Student: The target is a YCII-related domain-containing protein from Nocardiaceae, or possibly one domain of it.

Target sequence: MTVYAVQYRYSPELAGERQSARPQHNEWLQSLIARGTALCTGPFADGSGGLLIFESPSRLDLDEILAGDPFSVHNLIHETVIHEWKPLHGRVG

The starting binder: SSREDLIRFIRALIRLLESGRVGLSPEYRRRLIRILRRYLDRARGANDEQARRLARIVRNIVREGLRRAR

This is the structural model for those sequences.
């Protein structure tokens, strides 16, 4: 299992569409949290994007999961940046 | 158009992966093709701006997958 830091970057012109899709996006996140796949997620305070901390067996498994995000399904994400991440100190959440 | 270019690109990628000549395991190939088919479906309903965003996502996924082709 590997931890991934996933950053979404948002274009401001789609904010209304994201707000409309947010209930479905949140439902998707809650299912992943219940399974232990999503460790911690949240939007940046300025609305410019979000940070999603996932645990996944591989990058391929992660890409399969992310393809199911309603924000991705509705093409509401400007860019996704993914890093393998080693959480060494502290806790999140 | 950006949409037609993206559709053509994804189809070419699927054909390449289906050829079996990329150095990926059969399971990895099948799963990657499955992801690409999801994005192909989205591309068919996309306008040009959406297609450009989808193309960036698809390129990143394929770059990672092909990096592992050894």
């Amino acid at each position: 299992m590997t931890v991934y830091a996933v950053q979404y970057r948002y274009s401001p012109e789609l904010a209304g569409e994201r707000q409309s899709a947010r209930p479905q996006h949140n439902e998707w996140l809650q299912s992943l949290i219940a399974r232990g796949t999503a460790l911690c997620t949240g939007p940046f305070a300025d609305g410019s994007g979000g940070l999603l901390i996932f645990e996944s067996p591989s990058r391929l498994d992660l890409d399969e999961i992310l393809a199911g995000d309603p924000f991705s399904v509705h093409n509401l994400i400007h860019e996704t940046v993914i890093h393998e991440w080693k959480p060494l100190h502290g806790r999140v959440g | 158009s950006s949409r037609e270019d993206l559709i053509r690109f994804i189809r070419a990628l699927i054909r390449l992966l289906e050829s079996g000549r990329v150095g990926l395991s059969p399971e990895y190939r099948r799963r990657l093709i499955r992801i690409l088919r999801r994005y192909l479906d989205r591309a068919r309903g996309a306008n040009d701006e959406q297609a450009r965003r989808l193309a960036r996502i698809v390129r990143n996924i394929v770059r990672e997958g092909l990096r592992r082709a050894r």

Tutor: The structures, and the effect of each sequence change, are computed predictions rather than measurements.

Student: Is Arg31Tyr + Gln50Val in the binder harmful or helpful?

Tutor: Harmful, the predictions suggest. In the starting design, Arg31 on helix 2 packs against the target's Leu60 and Glu64 and forms salt bridges with its Asp61 and Glu64. Gln50, on helix 3, rests against target Asn75. The variant cannot be placed reliably. Tyrosine has no positive charge for those acids, which may matter, but either substitution could be responsible.

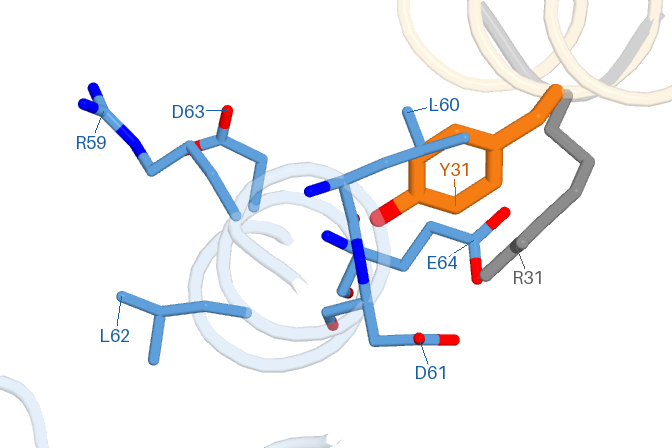
Arg31Tyr overlaid on the earlier pose near target Leu60, Asp61 and Glu64, with the old side chain gray, the new one orange and target residues blue. These views use one predicted model apiece and draw its polar contacts as dashes; the text goes by what most predictions agree on, which may be fewer bonds.

Student: Imagine the starting binder with only Arg53Met. How would its affinity compare?

Tutor: Its predicted affinity is higher, and it becomes the current lead. Arg53, on helix 3, hydrogen-bonds to the backbone of target Asn75 and packs against His78. Methionine gives up that bond but keeps the His78 contact and adds target Leu14 and Ile77. A flexible, nonpolar side chain seems to suit this partly hydrophobic patch.

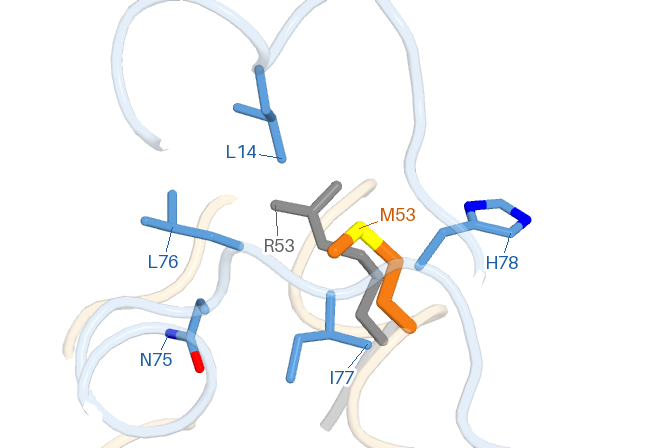
Arg53Met beside target Leu14, Asn75, Ile77 and His78.

Student: Could Arg42Asp give the binder a tighter hold?

Tutor: No, the modelled hold is much looser, with no dependable pose. Arg42, on helix 2, hydrogen-bonds to target Ser72 and the backbone of Ala67, packs against Ser72 and Val73, and makes a backbone hydrogen bond with Asn75. Aspartate is shorter and reverses the charge, probably a poor match for a backbone carbonyl and a generally acidic surface.

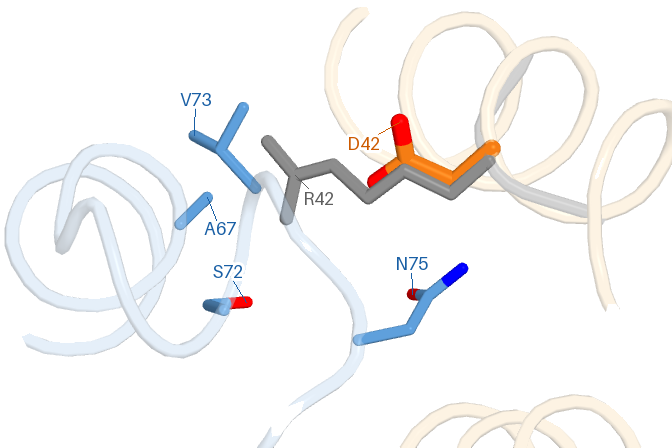
Arg42Asp overlaid on the earlier pose near target Ala67, Ser72, Val73 and Asn75.

Student: Is binding lost with Arg56Met?

Tutor: Yes, predicted binding drops sharply. Arg56, on helix 3, lies against target His78 and hydrogen-bonds to it, including to its backbone. Methionine has length but cannot donate those bonds, which may be why no convincing complex emerges.

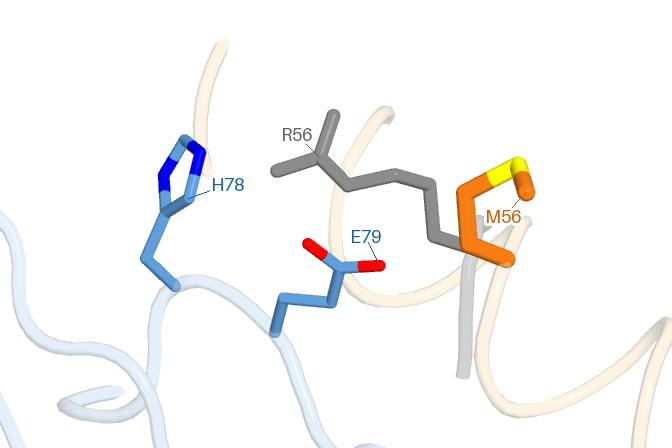
Arg56Met beside target His78 and Glu79.

Student: Does Arg31Ala + Arg34Ile harm or help?

Tutor: It does considerable harm in the prediction, leaving the pose unresolved. Arg31 pairs with target Asp61 and Glu64 and touches Leu60, while Arg34, a turn along helix 2, also pairs with Glu64. Neither replacement can form a salt bridge, so this acidic patch presumably loses its partners, though the two effects cannot be separated.

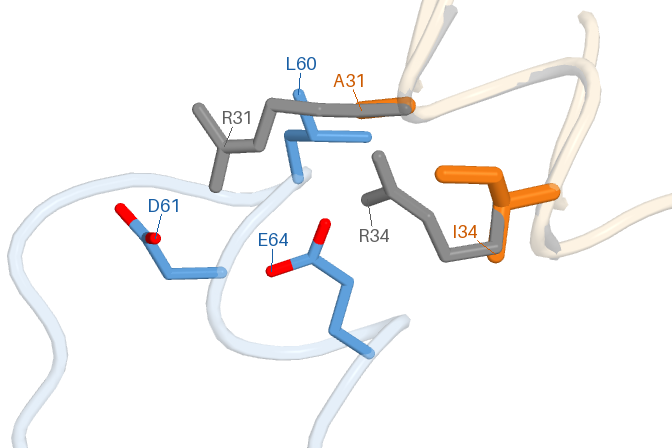
Arg31Ala + Arg34Ile overlaid on the earlier pose near target Leu60, Asp61 and Glu64.

Student: Suppose the current lead carries Ile35Phe + Arg68Tyr. How does its affinity compare?

Tutor: It is expected to be far lower, and the binder's placement becomes uncertain. Ile35, on helix 2, packs against target Asp63 and Glu64, whereas Arg68, on helix 3, only grazes target Arg59 and Glu84. A phenyl ring might crowd the space that isoleucine fills, but a contribution from the tyrosine cannot be excluded.

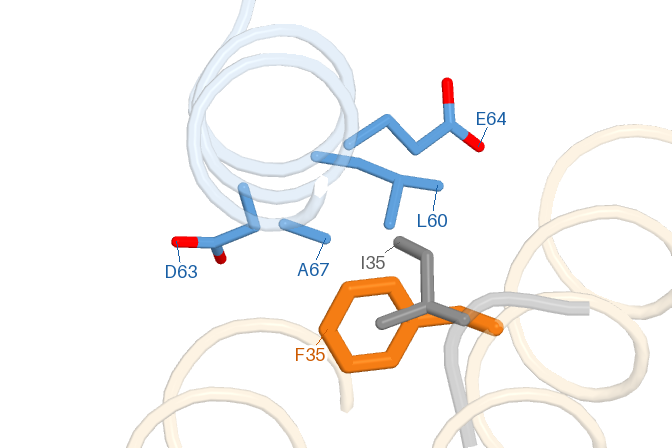
Ile35Phe beside target Leu60, Asp63, Glu64 and Ala67.

Student: Might Tyr28Met + Arg56Tyr tighten the hold?

Tutor: No, the computed hold is far weaker, without a trustworthy pose. Tyr28, on helix 2, packs against target Leu60, and Arg56 supplies the hydrogen bonds to target His78. Neither methionine nor tyrosine at 56 reproduces arginine's charge and multiple donors. That could explain both results, though here the loss of the ring at 28 may also count.

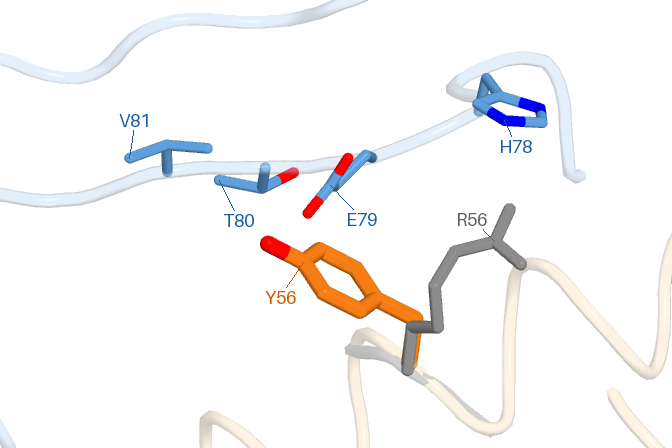
Arg56Tyr overlaid on the earlier pose near target His78, Glu79 and Thr80.

Student: Does the binder lose its grip with Asn60Asp?

Tutor: No, predicted binding improves, and this becomes the current lead. Asn60, on helix 3, brushes target Arg59 and Thr80, and aspartate just brushes Arg59. Elsewhere, binder Arg42 gains packing against target Ala67 and Asn75, Met53 trades target Leu14 and Ile77 for Glu79, and Leu54 leaves Asn75. Attraction to Arg59's positive charge is plausible, but the contacts don't clearly explain the gain.

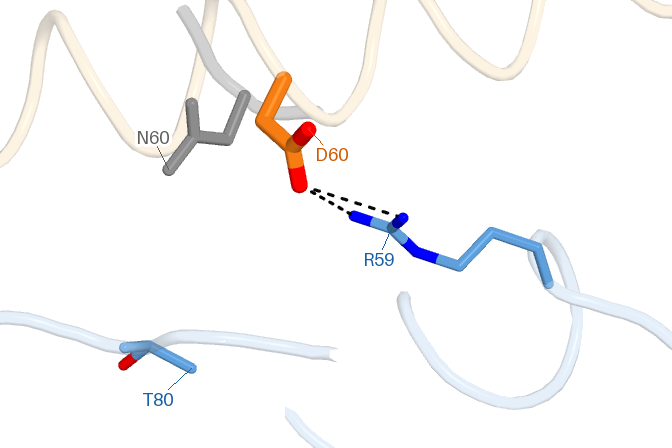
Asn60Asp beside target Arg59 and Thr80.

Student: Is Arg31Trp + Tyr39Gln helpful or harmful?

Tutor: Very harmful, according to the prediction, with no settled pose. Tryptophan is bulky and cannot replace Arg31's salt bridges to target Asp61 and Glu64. Tyr39, on helix 2, makes only glancing contact with target Ala67 and Ser72, so I suspect position 31 more, although neither substitution is isolated.

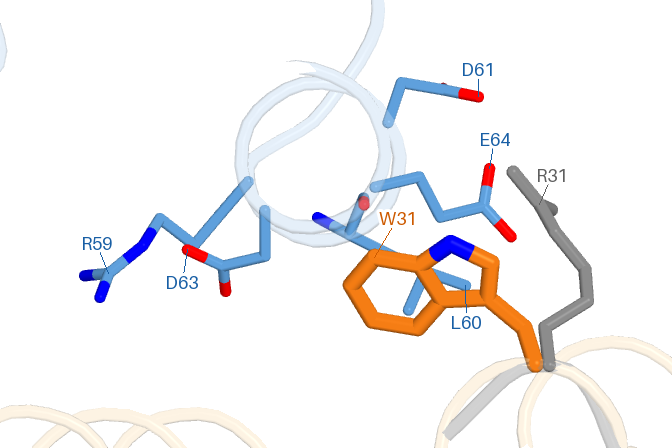
Arg31Trp overlaid on the earlier pose near target Leu60, Asp61 and Glu64.

Student: Picture the current lead with just Glu64His, at the binder's own position 64. What happens to affinity?

Tutor: It rises in the prediction, making this the current lead. The glutamate, on helix 3, packs against target Arg59 without forming a salt bridge. Histidine keeps the packing and adds a hydrogen bond. Binder Leu32 also comes to rest on target Leu60, and Ile57 on Thr80. A well-placed hydrogen bond may be worth more here than an unpaired opposite charge.

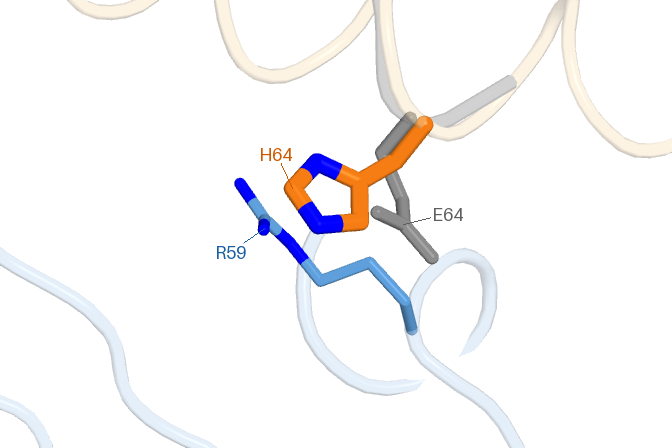
Binder Glu64His beside target Arg59.

Student: Could Arg31Ser + Leu32Gln strengthen the hold?

Tutor: No, the predicted hold is much weaker, and no reliable arrangement appears. Serine lacks Arg31's reach and charge for target Asp61 and Glu64, and glutamine puts a polar group where Leu32 meets target Leu60. Every variant replacing Arg31 has fared worse, which points to its salt bridges, but each carries a second substitution.

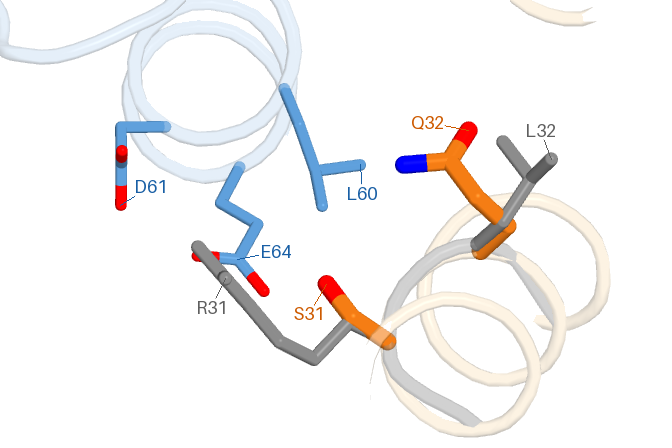
Arg31Ser + Leu32Gln overlaid on the earlier pose near target Leu60, Asp61 and Glu64.

Student: Is binding lost with Ile35Ala?

Tutor: Yes, computed binding falls steeply, and the pose becomes uncertain. A methyl group probably cannot fill the space Ile35 occupies against target Asp63 and Glu64. Even acidic residues have carbon atoms to pack against. Together with the phenylalanine variant, this suggests that a medium-sized nonpolar side chain fits best.

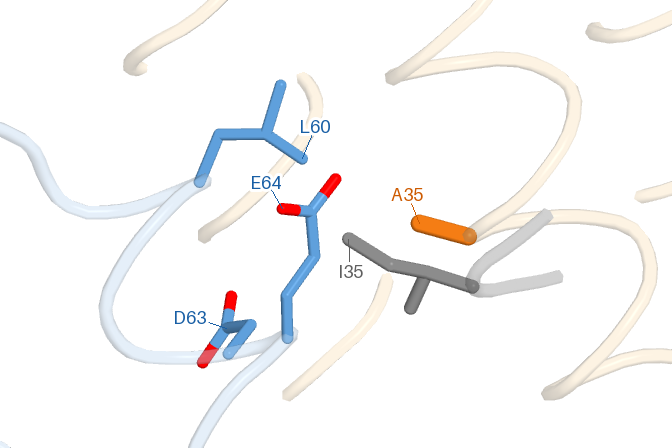
Ile35Ala beside target Leu60, Asp63 and Glu64.

Student: Is Gly45Arg harmful or helpful?

Tutor: Neither, going by the prediction, so the current lead stands. Gly45, on helix 2, scarcely reaches target Asn75. Arginine extends to hydrogen-bond with the backbone of target Val73, but perhaps restraining such a flexible side chain costs as much as the bond returns.

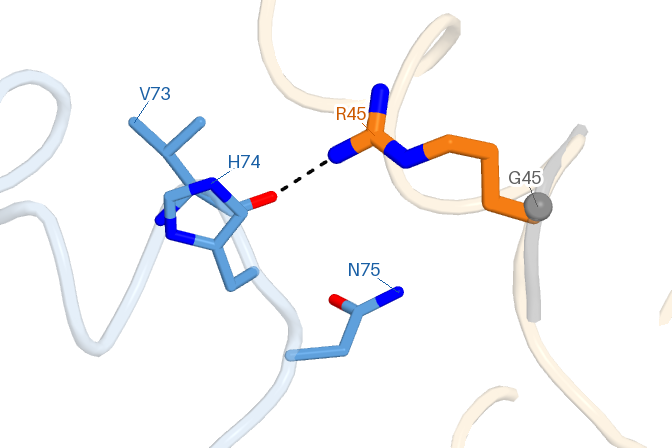
Gly45Arg beside target Val73, His74 and Asn75.

Student: Imagine Gly45His instead. How would affinity compare with the current lead?

Tutor: Predicted affinity is roughly unchanged, and the substitution is not kept. Like glycine, histidine only skims target Asn75. Binder Gln50 gains packing against Asn75, while Leu32 loses it against target Leu60. Position 45 seems peripheral enough to accept quite different side chains.

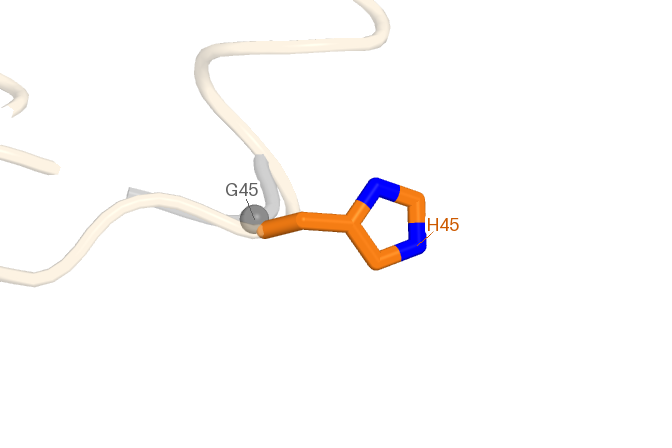
Gly45His, with no target residue close enough to be drawn.

Student: Could Ile61Gly make the hold tighter?

Tutor: No, it is predicted to be far looser, with no credible pose. Ile61, on helix 3, packs against target Asp63, which Ile35 also contacts from helix 2. Glycine removes that side chain and tends to destabilize helices, so both the interface and the binder's fold may suffer.

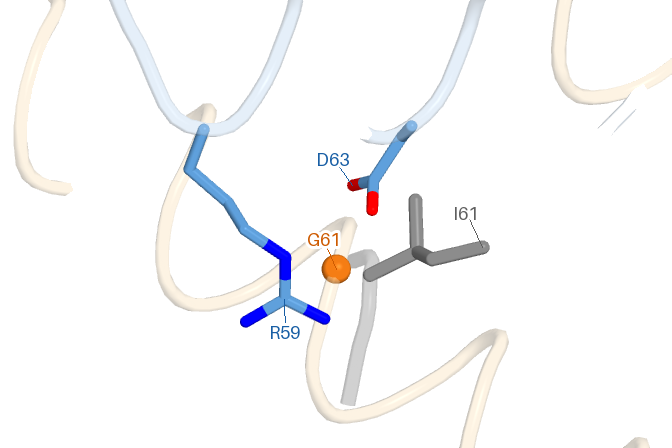
Ile61Gly beside target Arg59 and Asp63.

Student: Does binding decline with Arg42Asn + Ile57Arg?

Tutor: No, it gains in the prediction, and both substitutions enter the current lead. Asn42 gives up arginine's hydrogen bond to target Ala67 and its packing on Ser72 and Asn75. It still hydrogen-bonds to Ser72, through that residue's backbone, and keeps the Val73 packing and the backbone bond with Asn75. Binder Tyr39 now packs against Ala67.

On helix 3, Arg57 retains isoleucine's contact with target Thr80 and adds a salt bridge to Asp63, despite sitting near the like charge of target Arg59. That bridge may help, but the credit belongs to the pair. Asparagine is about aspartate's size, which hints that the trouble with Arg42Asp is charge rather than length.

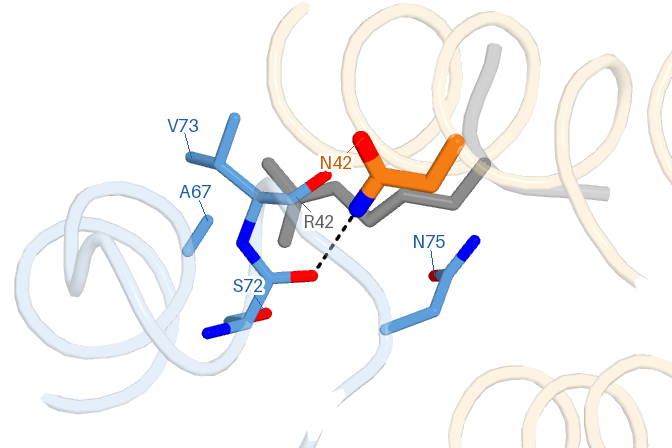
Arg42Asn beside target Ala67, Ser72, Val73 and Asn75.

Student: On this current lead, does Gly45Arg help or harm?

Tutor: Neither, as modelled, and glycine stays. Arginine again replaces a faint contact with target Asn75 by a hydrogen bond to the Val73 backbone. Having asparagine nearby at binder position 42 doesn't appear to make that bond more valuable.

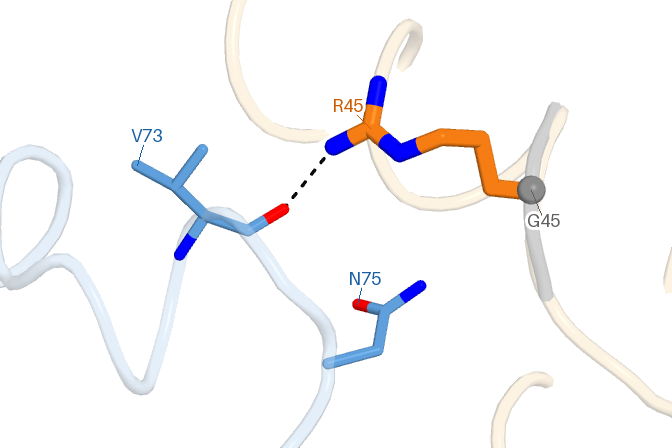
Gly45Arg beside target Val73 and Asn75.

Student: Suppose the only difference is Glu49Lys. How does affinity compare?

Tutor: It is expected to be comparable, so the current lead is retained. Glu49, on helix 3, is only marginally in contact with target His78, while lysine forms a salt bridge with target Glu13. Such a pair at the rim may add little because water competes for both charges.

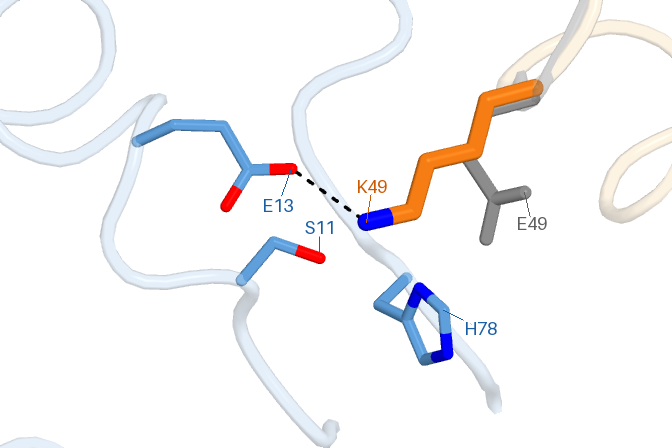
Glu49Lys beside target Ser11, Glu13 and His78.

Student: Which design is best overall?

Tutor: The one carrying Arg42Asn + Arg53Met + Ile57Arg + Asn60Asp + Glu64His. Its predicted binding is far better than the starting binder's, and its interface is modelled with confidence.

Its sequence: SSREDLIRFIRALIRLLESGRVGLSPEYRRRLIRILRRYLDNARGANDEQARMLARRVRDIVRHGLRRAR

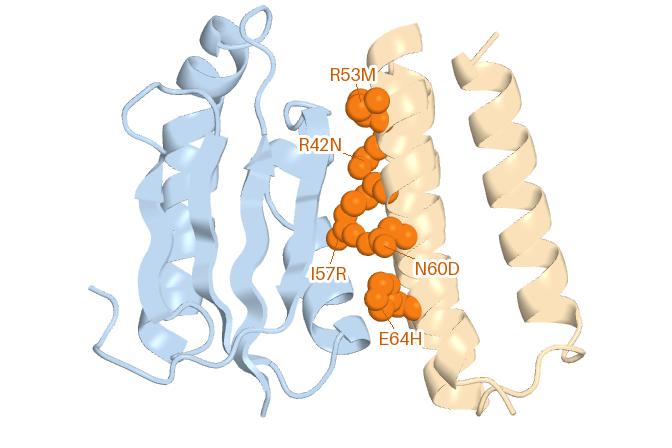
The whole final complex, with the target pale blue, the binder pale orange and the side chains that differ from the start as orange spheres.

Student: So what does this target want from a binder?

Tutor: The predictions favor positive charges facing its acidic helix, with close nonpolar packing between them. Binder Arg31 and Arg34 pair with target Glu64, Arg31 also with Asp61, and Arg57 with Asp63. Ile35 and Ile61 fit against that same helix, while Tyr28 covers target Leu60, and Arg38 and Tyr39 meet Ala67.

Around target Arg59, they favor binder Asp60, which forms a salt bridge in the final design, and a hydrogen-bonding histidine at 64. Along the target's strand, they favor methionine at 53 against His78 and arginine at 56, which ends up paired with Glu79. Near target Ser72 and Asn75, position 42 accepts a hydrogen-bond donor, either arginine or, alongside Arg57, asparagine.

They disfavor aspartate at 42, replacing Arg56, and trimming Ile35 or Ile61. Losing Arg31 or Arg34, or enlarging Ile35, also looks risky, though that evidence comes from paired substitutions. Extra polar contacts from rim positions 45 and 49 bring no clear predicted benefit.